User: The target is a bacterial gamma-butyrobetaine hydroxylase-like N-terminal domain-containing protein, or one domain of it: MDHFPTKISANRTNRILTIEWDDGHVSQYPFGLLRAACPCASCRGGHEYMRSEPDEEVFEVNLPESPATRMKKLEAVGSYAITIEWEDGHHFGIFNWHYLRKLCPCEICRPSK

The starting binder is an antibody Fv: VH: QITLKESGPTLVKPTQTLTLTCTVSGFSLTKIDVHWIRQPPGKALEWLGVIRLNGKKAYNAAFMSRLTITKDNSKNQVVLTMNNMDPVDTATYYCARGQEYFSWIAYWGQGTLVTVSS VL: DIQMTQSPSSLSASVGDRVTITCKASQDVEEQLAWYQQKPGKAPKLLIYDTLQRHTGVPDRFSGSGYGTDFTFTISSLQPEDIATYFCQQYLNVPYTFGQGTKLEIK

Backbone model:
């Protein structure tokens, strides 16, 4: 079942992106996780490696504070995604709603093992 | 280009119900939040309420008992209804749109002055 | 409700001056604060959102800073067309309250 956001906000001081979803779920994404999980072709090593779901290993990498994980700009892309521009100039990733929902790091979406 | 335009009566008698319509052009109401804000002459802006892209509403508690906001996505119209008008409700009424999925207000209608007097 | 208090209420400055307006929230609003310009008889125009982000087409002489409860709006070099009233607004919690405004005049 696909879910759609009803509200998106960023706290650039606490470095958290928050998405409220149509099912009432709330996702909170550290900026380091978002940068590690960037779905763009250049971050994935080419067009053929672009994926509809995040790799499990991105959850083990919490990228530190740096220009690469400092959010500069956040924009909606049509009705299906957001794009993030980072302070290091990177802006090619399109995070669609399905990808973002799968990236939610909370205990419900990603139970501890 | 995206526009919002308020329409309705410019003169209302005390105790009557005000109905204002905001017609949105160039954008779907399923993708934006629409706010109603008023400004009494020479005074600060007052936020009245919002109808969200998904149809959920939030009202300023100070007006909640007499304020209703509804929308018709197929007509691209948002309607403000305010009961029991009083001379202190004389103000310019604006509809304004939020940016998709974000809470900040990007664009405002031109406003319509509503005078409440006998 | 979160009260938004602006200082000063009015201000007179010369072309080329640096102008600073402050906005104080009664509760923490994080970075969810916007600045608007309103000219007489016109609707407000968005200048700054999320404390420091310029809206499309807004000149770089307009800037914002702050976090939490204390916010600053700056015009780095005042221009004749900047005569207006300026408002802050928080949008963390409903009602999304506005400051009372700062009227800016050129002397």
């Amino acid at each position: 079942m696909d879910h759609f956001p009803t509200k998106i906000s960023a706290n650039r001081t606490n470095r958290i992106l928050t998405i409220e979803w149509d099912d009432g779920h709330v996702s909170q994404y550290p900026f380091g996780l978002l940068r590690a999980a960037c779905p763009c072709a250049s971050c994935r090593g080419g067009h053929e490696y672009m994926r509809s779901e995040p790799d499990e290993e991105v959850f083990e990498v919490n990228l530190p504070e740096s220009p690469a994980t400092r959010m500069k700009k956040l924009e909606a892309v049509g009705s299906y995604a957001i794009t993030i521009e980072w302070e290091d100039g990177h802006h090619f990733g399109i995070f669609n709603w399905h990808y973002l929902r799968k990236l939610c790091p909370c205990e419900i979406c990603r139970p501890s093992k | 280009q995206i526009t919002l335009k308020e329409s309705g009566p410019t003169l209302v008698k005390p105790t009557q119900t005000l109905t204002l319509t905001c017609t949105v052009s160039g954008f779907s109401l399923t993708k934006i939040d629409v706010h109603w804000i008023r400004q009494p002459p020479g005074k600060a802006l007052e936020w009245l309420g919002v109808i969200r892209l998904n149809g959920k509403k939030a009202y300023n508690a100070a007006f909640m008992s007499r304020l209703t906001i509804t929308k018709d996505n197929s007509k691209n119209q948002v309607v403000l209804t305010m009961n029991n008008m009083d001379p202190v409700d004389t103000a310019t009424y604006y509809c304004a749109r939020g940016q998709e999925y974000f809470s900040w207000i990007a664009y405002w209608g031109q406003g319509t002055l509503v005078t409440v007097s006998s | 409700d979160i009260q938004m208090t602006q200082s000063p209420s009015s201000l007179s400055a010369s072309v080329g001056d640096r102008v600073t307006i402050t906005c104080k929230a009664s509760q923490d609003v994080e970075e969810q604060l916007a600045w608007y310009q309103q000219k007489p008889g016109k609707a407000p125009k968005l200048l700054i959102y999320d404390t420091l982000q310029r809206h499309t087409g807004v000149p770089d002489r307009f800037s914002g800073s702050g976090y939490g409860t204390d916010f600053t709006f700056t015009i780095s070099s005042l221009q004749p067309e900047d005569i207006a009233t300026y408002f802050c607004q928080q949008y963390l919690n409903v009602p999304y309250t506005f400051g009372q405004g700062t009227k800016l005049e050129i002397k």

Where do they meet?

Expert: The site covers target P5 to N14, mostly a strand and the loop after it, a second stretch from K72 to S79, and W97 in a helix. Binder residues carry VH or VL, and numbering is sequential along each chain, with no antibody scheme.

In CDR-H3, VH Y101 lies against target P5, I8, A76 and W97 and pairs backbones with I8, while VH F102 meets target I8 and L74. VH R52 hydrogen-bonds to the backbone of target T6. VL E30 and Y67 hydrogen-bond to target N11, and VL E31 and D50 form salt bridges with target R12.

All structures and outcomes here are computational predictions judged at the interface, not measurements.

User: Is VL E31D with VL L92E predicted to weaken or strengthen the grip?

Expert: It is predicted to weaken it greatly. VL E31 rests on target N11 and R12, holding both the backbone and the charge of R12, while VL L92 only grazes target K7. The variant cannot be placed reliably. The shorter aspartate may fall short of target R12, but the mutations cannot be separated here. The starting design remains the current lead.

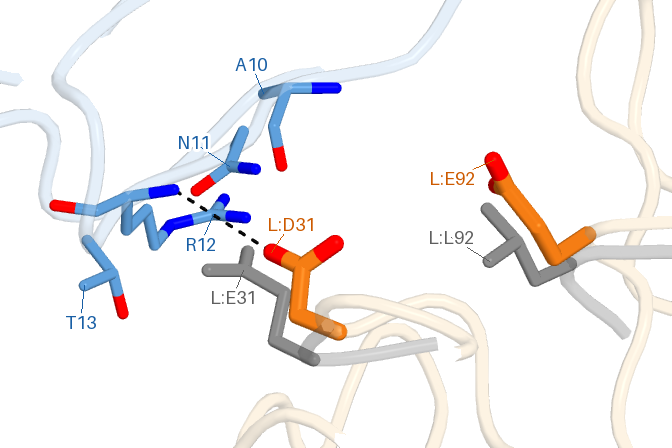
VL E31D and VL L92E with target A10 to T13, showing old side chains in gray, new ones in orange and target residues in blue. Only one of the repeated predictions is pictured each time, with dashes for its possible hydrogen bonds; a bond that most other predictions lack is treated as absent in the text.

User: Is VH E100Q with VL L52D likely to harm binding?

Expert: No, it is predicted to help, and it becomes the current lead. VH E100 only brushes target A76 and G78, whereas glutamine, whose amide can donate hydrogen bonds, makes one to target S79. VL L52 has no lasting contact, but aspartate forms a salt bridge with target R12. VL D50 meanwhile trades its own bridge to that arginine for a backbone hydrogen bond. Either mutation could supply the gain.

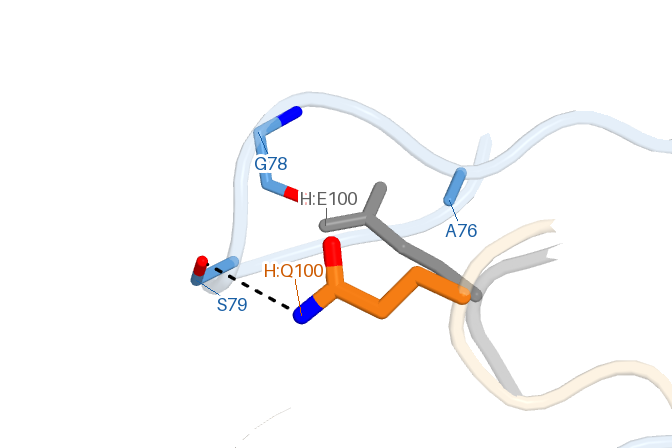
VH E100Q beside target A76, G78 and S79.

User: Is the VH K31T, VH S103Y variant predicted to bind more strongly?

Expert: No, its predicted binding is comparable, so the current lead stays. The tyrosine settles against target K7, which serine hardly reaches, and VL Q32 gains a hydrogen bond to that lysine. However, threonine gives up the hydrogen bond and packing of VH K31 at target S79. VH Q100 loses its bond there too, and VH N54 leaves target T6. Gains and losses plausibly cancel.

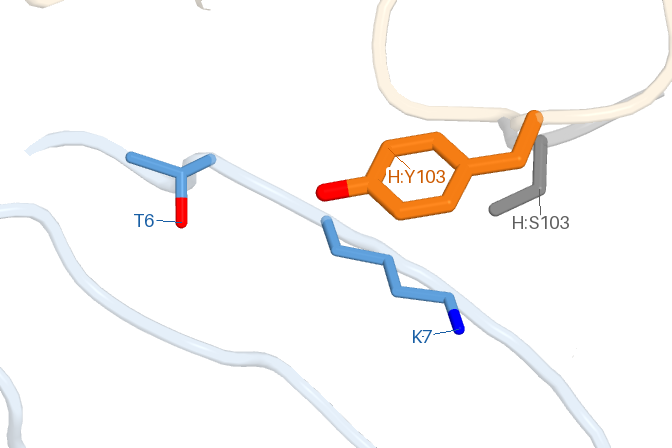
VH S103Y beside target T6 and K7.

User: Is it true, as my colleague thinks, that VH Y101V with VL D52W is predicted to bind more poorly than the current lead?

Expert: Yes, predicted binding is far poorer, and no dependable arrangement emerges. Valine is probably too small to replace a ring spanning target P5, I8, A76 and W97, and tryptophan cannot keep the salt bridge to target R12. Either loss could be responsible.

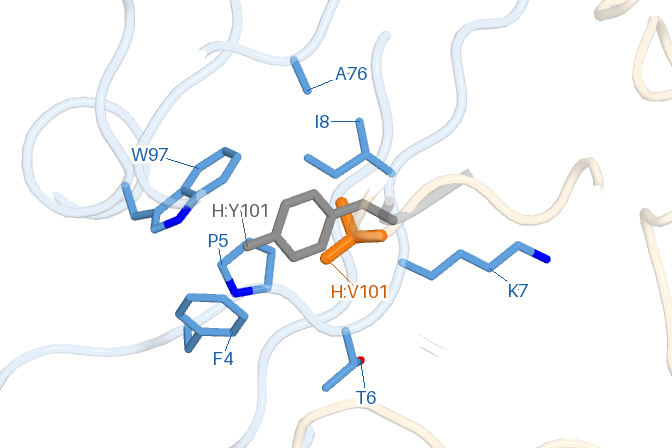
VH Y101V among target F4 to I8, A76 and W97.

User: Does VH L53M with VH Y101F weaken or strengthen the modelled association?

Expert: It does neither in the model, and neither mutation is kept. Phenylalanine loses the hydrogen bond to the backbone of target S79, but keeps tyrosine's other contacts and adds packing with target F4 and S79. Methionine touches target T6, as leucine does, and also reaches F4, while VH N54 slips off target T6. The ring seems to matter more than its hydroxyl.

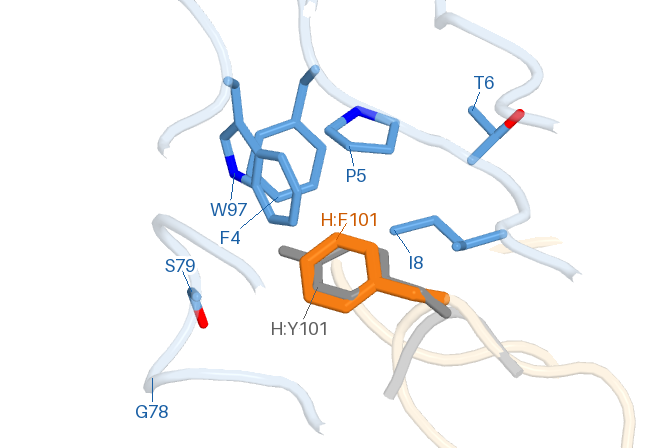
VH Y101F among target F4, P5, I8, S79 and W97.

User: In which direction does VL Q32K push predicted binding?

Expert: Upward in the prediction, making this design the current lead. Glutamine in this CDR-L1 position only skims target S9. Lysine hydrogen-bonds to target S9 and to the backbone of A10, probably because its longer side chain brings a donor within reach of the strand.

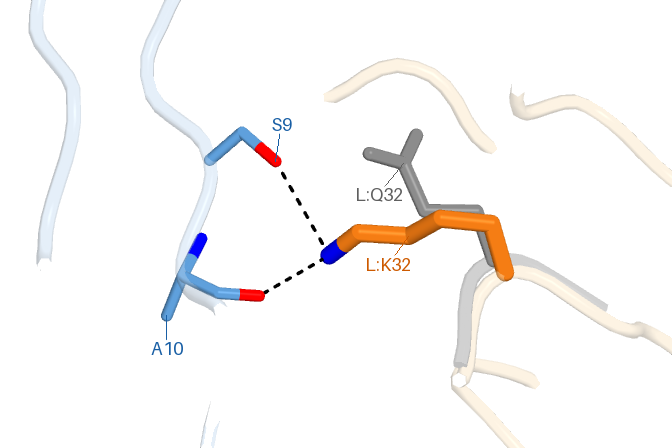
VL Q32K beside target S9 and A10.

User: Does VL E31D alone weaken or strengthen the computed grip?

Expert: It weakens the computed grip. Glutamate's packing, salt bridge and backbone bond around target N11 and R12 give way to glancing contact with A10 to R12. VL Q53 comes to rest on target R12 without making up the loss. Since the charge is unchanged, reach appears to be what matters.

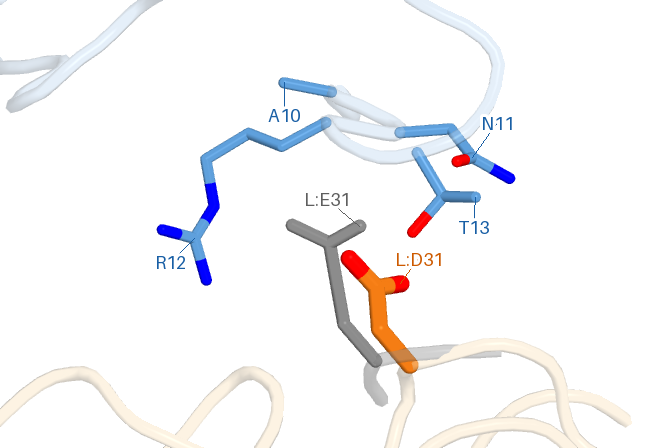
VL E31D beside target A10, N11, R12 and T13.

User: Is VH L53T with VL E30N likely to be harmful?

Expert: Yes, it is predicted to harm binding. The smaller threonine loses leucine's contact with target T6, and neighboring VH R52 loses its bond to that residue's backbone. Asparagine, shorter than glutamate and uncharged, no longer hydrogen-bonds to target N11. Both chains give something up, so the blame cannot be assigned.

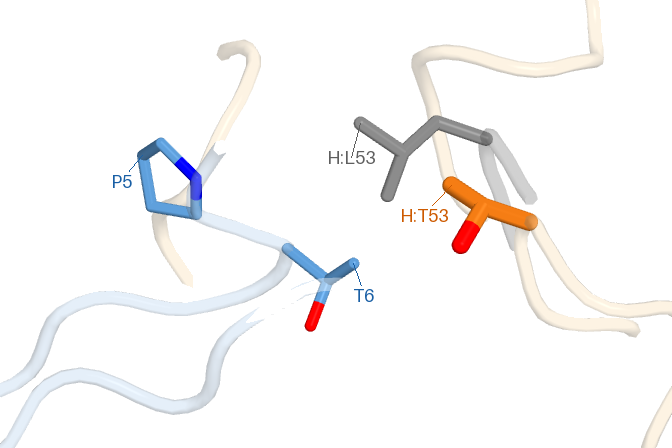
VH L53T beside target P5 and T6.

User: Is the VH L53S, VL D50Q variant predicted to bind more strongly?

Expert: No, it is predicted to bind far more weakly, with no trustworthy placement to inspect. Serine offers less surface than leucine to target T6, and glutamine removes a negative charge near target R12, to which the VL D50 backbone bonds. These are possible causes only.

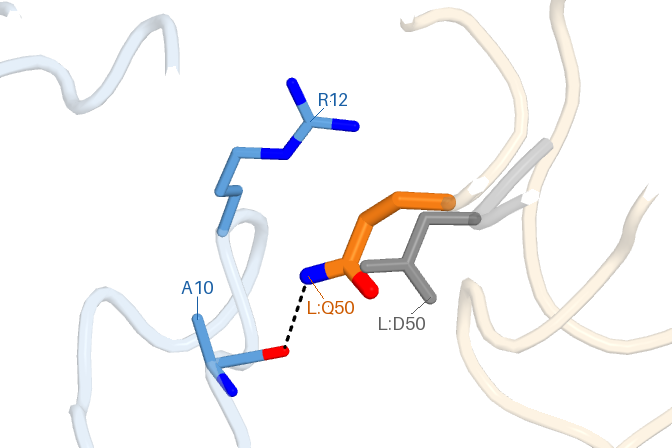
VL D50Q beside target A10 and R12.

User: My colleague expects VL E31T with VL D52W to bind more poorly than the current lead. Do the predictions agree?

Expert: Yes, predicted binding falls sharply, and the variant's position on the target is uncertain. Both original acids form salt bridges with target R12, which neither threonine nor tryptophan can do. Depriving the arginine of these partners is a likely cause, though tryptophan's bulk may contribute.

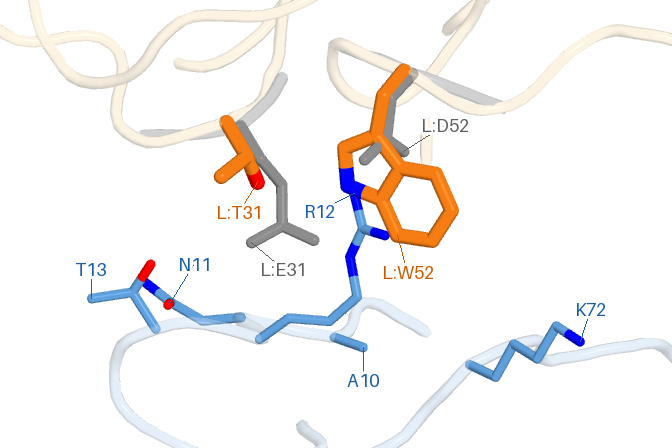
VL E31T and VL D52W, laid onto the earlier design's pose, with target A10 to T13 and K72.

User: Does VH Y101M weaken or strengthen the predicted association?

Expert: It weakens the predicted association greatly, leaving no well-defined complex. Methionine is hydrophobic, but slender and flexible. This single mutation suggests that the patch of target P5, I8, A76 and W97 needs a broad, rigid ring, which tyrosine and phenylalanine both supply.

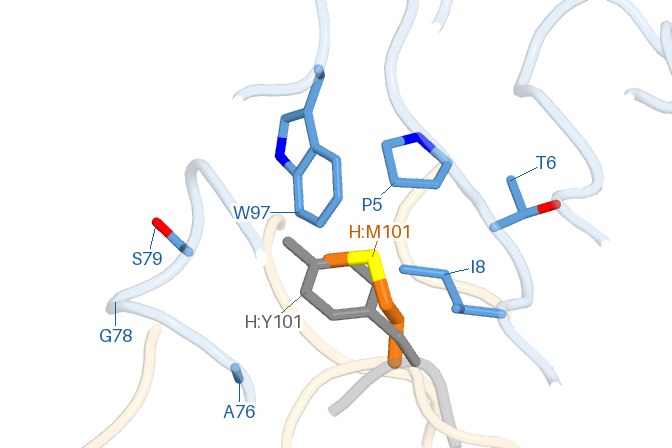
VH Y101M among target P5, I8, A76, S79 and W97.

User: Which way does VH K31H with VL D50T push binding in the model?

Expert: Modelled binding goes down. Histidine loses lysine's hydrogen bond to target S79. Threonine keeps the bond to target R12, as suits a contact made through the binder's backbone. Elsewhere, VH Q100 lets go of target S79, VL E31 stops packing against target N11, and VL K32 loses its bond to target S9. Which mutation causes these wider losses is unclear.

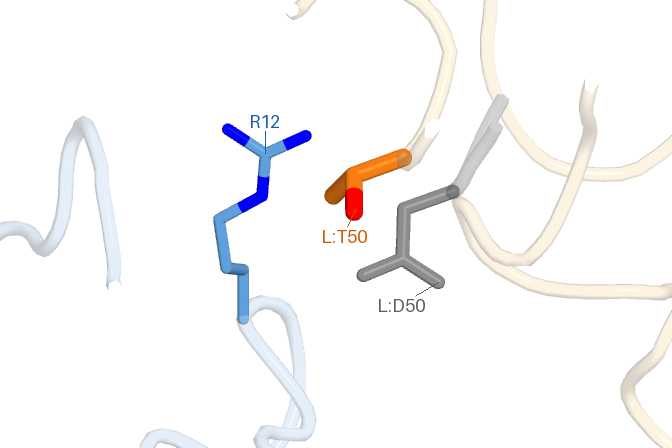
VL D50T beside target R12.

User: Is VH Y101F with VL Y96F expected to weaken or strengthen the grip?

Expert: Neither: the predicted grip is essentially unchanged, and the current lead stands. VH F101 again keeps the ring contacts and backbone pairing with target I8, exchanging the hydrogen bond to target S79 for packing with F4 and S79. VL position 96 makes no persistent contact with either side chain.

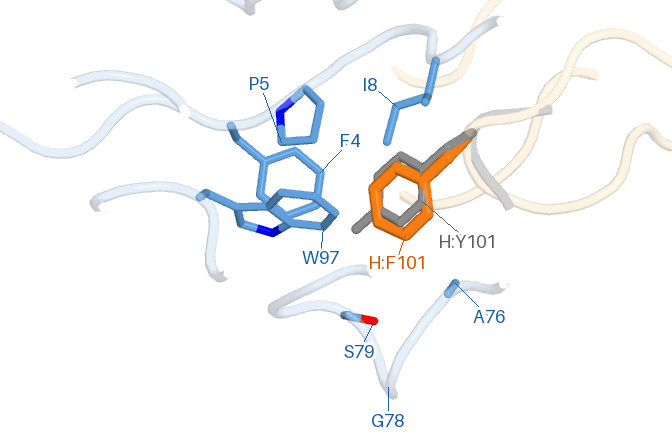
VH Y101F among target F4, P5, I8, A76, S79 and W97.

User: Is VL K32D likely to harm binding?

Expert: Yes, it is predicted to be harmful. Lysine's hydrogen bonds to target S9 and the A10 backbone disappear, and aspartate finds no stable partner. Being short and unable to donate a side-chain hydrogen bond, it seems poorly suited to this spot.

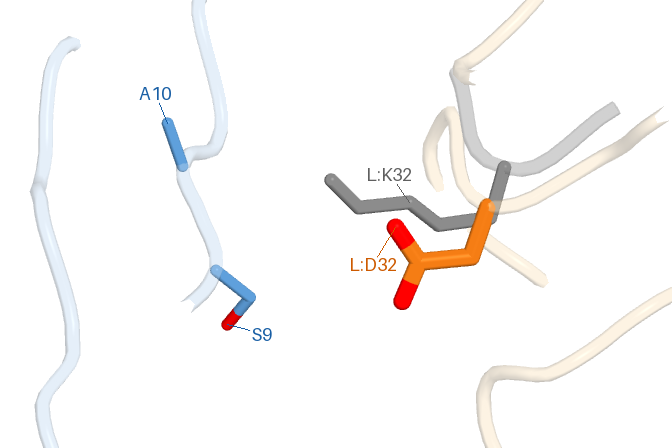
VL K32D beside target S9 and A10.

User: Is the VH Y101L, VH F102Y variant predicted to bind more strongly?

Expert: No, predicted binding is much weaker, and the complex is too uncertain to show new contacts. Leucine removes the ring facing target P5, I8, A76 and W97, echoing the valine and methionine designs. VH F102Y adds a hydroxyl near nonpolar target I8 and L74, but its separate effect is unknown.

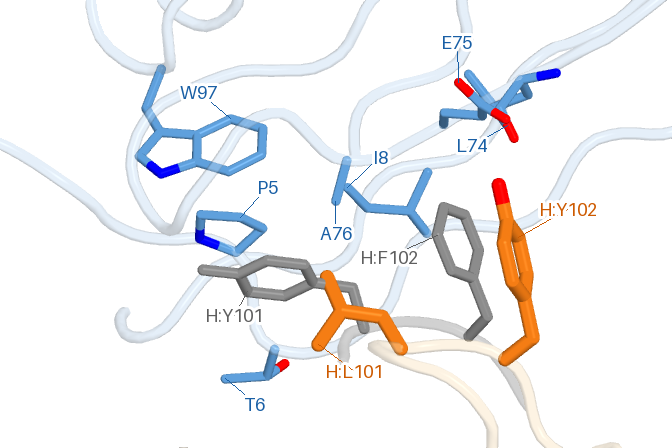
VH Y101L and VH F102Y, laid onto the earlier design's pose, with target P5, I8, L74, A76 and W97.

User: My colleague expects VH L53F with VL Q53L to bind more poorly than the current lead. Is that the prediction?

Expert: No, it is predicted to bind more strongly and becomes the current lead. VL Q53 makes only faint contact with target R12, K72 and K73, whereas leucine lies against R12, perhaps along the arginine's nonpolar stem. Phenylalanine preserves the contact of VH L53 with target T6 and may cover it better. The gain belongs to the pair.

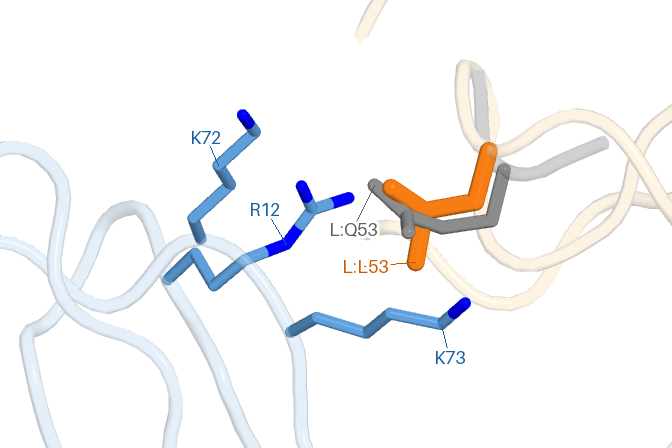
VL Q53L beside target R12, K72 and K73.

User: Does VH Q100S weaken or strengthen the computed association?

Expert: It weakens the computed association greatly and is not kept. Glutamine's hydrogen bond to target S79 is lost, and serine merely brushes target A76. It is probably too short to span the gap, although that alone does not clearly explain so large a drop.

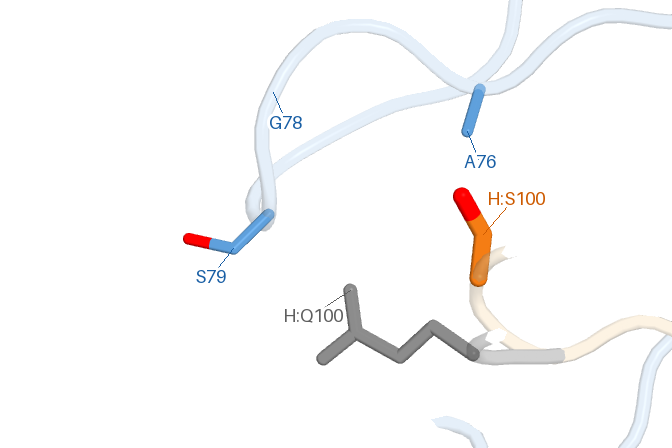
VH Q100S beside target A76, G78 and S79.

User: Which design is best overall?

Expert: The one carrying VH L53F and E100Q with VL Q32K, L52D and Q53L. It is predicted to bind far better than the start, and its interface is modelled with confidence: VH: QITLKESGPTLVKPTQTLTLTCTVSGFSLTKIDVHWIRQPPGKALEWLGVIRFNGKKAYNAAFMSRLTITKDNSKNQVVLTMNNMDPVDTATYYCARGQQYFSWIAYWGQGTLVTVSS VL: DIQMTQSPSSLSASVGDRVTITCKASQDVEEKLAWYQQKPGKAPKLLIYDTDLRHTGVPDRFSGSGYGTDFTFTISSLQPEDIATYFCQQYLNVPYTFGQGTKLEIK

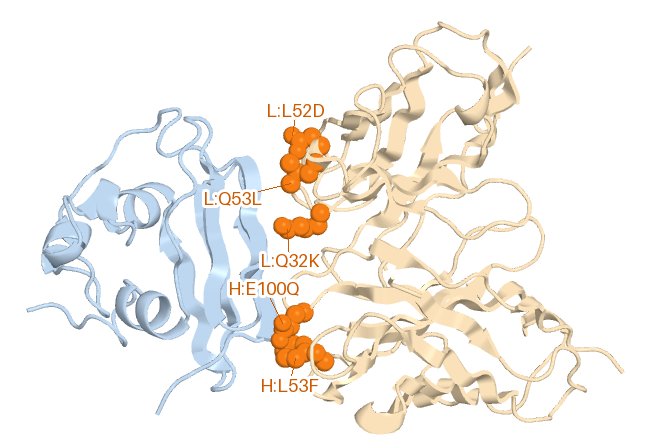
The whole final complex, with the target pale blue, the binder pale orange and side chains that differ from the start as orange spheres.

User: What does this target want from a binder?

Expert: The predictions favor an aromatic ring at VH 101, tyrosine or phenylalanine, against target P5, I8 and W97. Beside it, VH F102 covers target I8 and L74, though it is never varied alone. They also favor long hydrogen-bond donors: glutamine at VH 100 for target S79, and lysine at VL 32 for target S9 and A10.

Around target R12, the favored arrangement has salt bridges from VL E31 and D52, packing from VL L53, and VL D50 retained, with VL E30 and Y67 holding target N11. A large hydrophobic residue at VH 53 appears to suit target T6. Support for VH 53 and VL 30, 50, 52 and 53 comes only from paired mutations, and VL Y67 is untested.

The predictions disfavor nonaromatic replacements at VH 101, shorter side chains at VH 100, VL 31 and VL 32, and, less certainly, small polar residues at VH 53 or removal of the acids around target R12.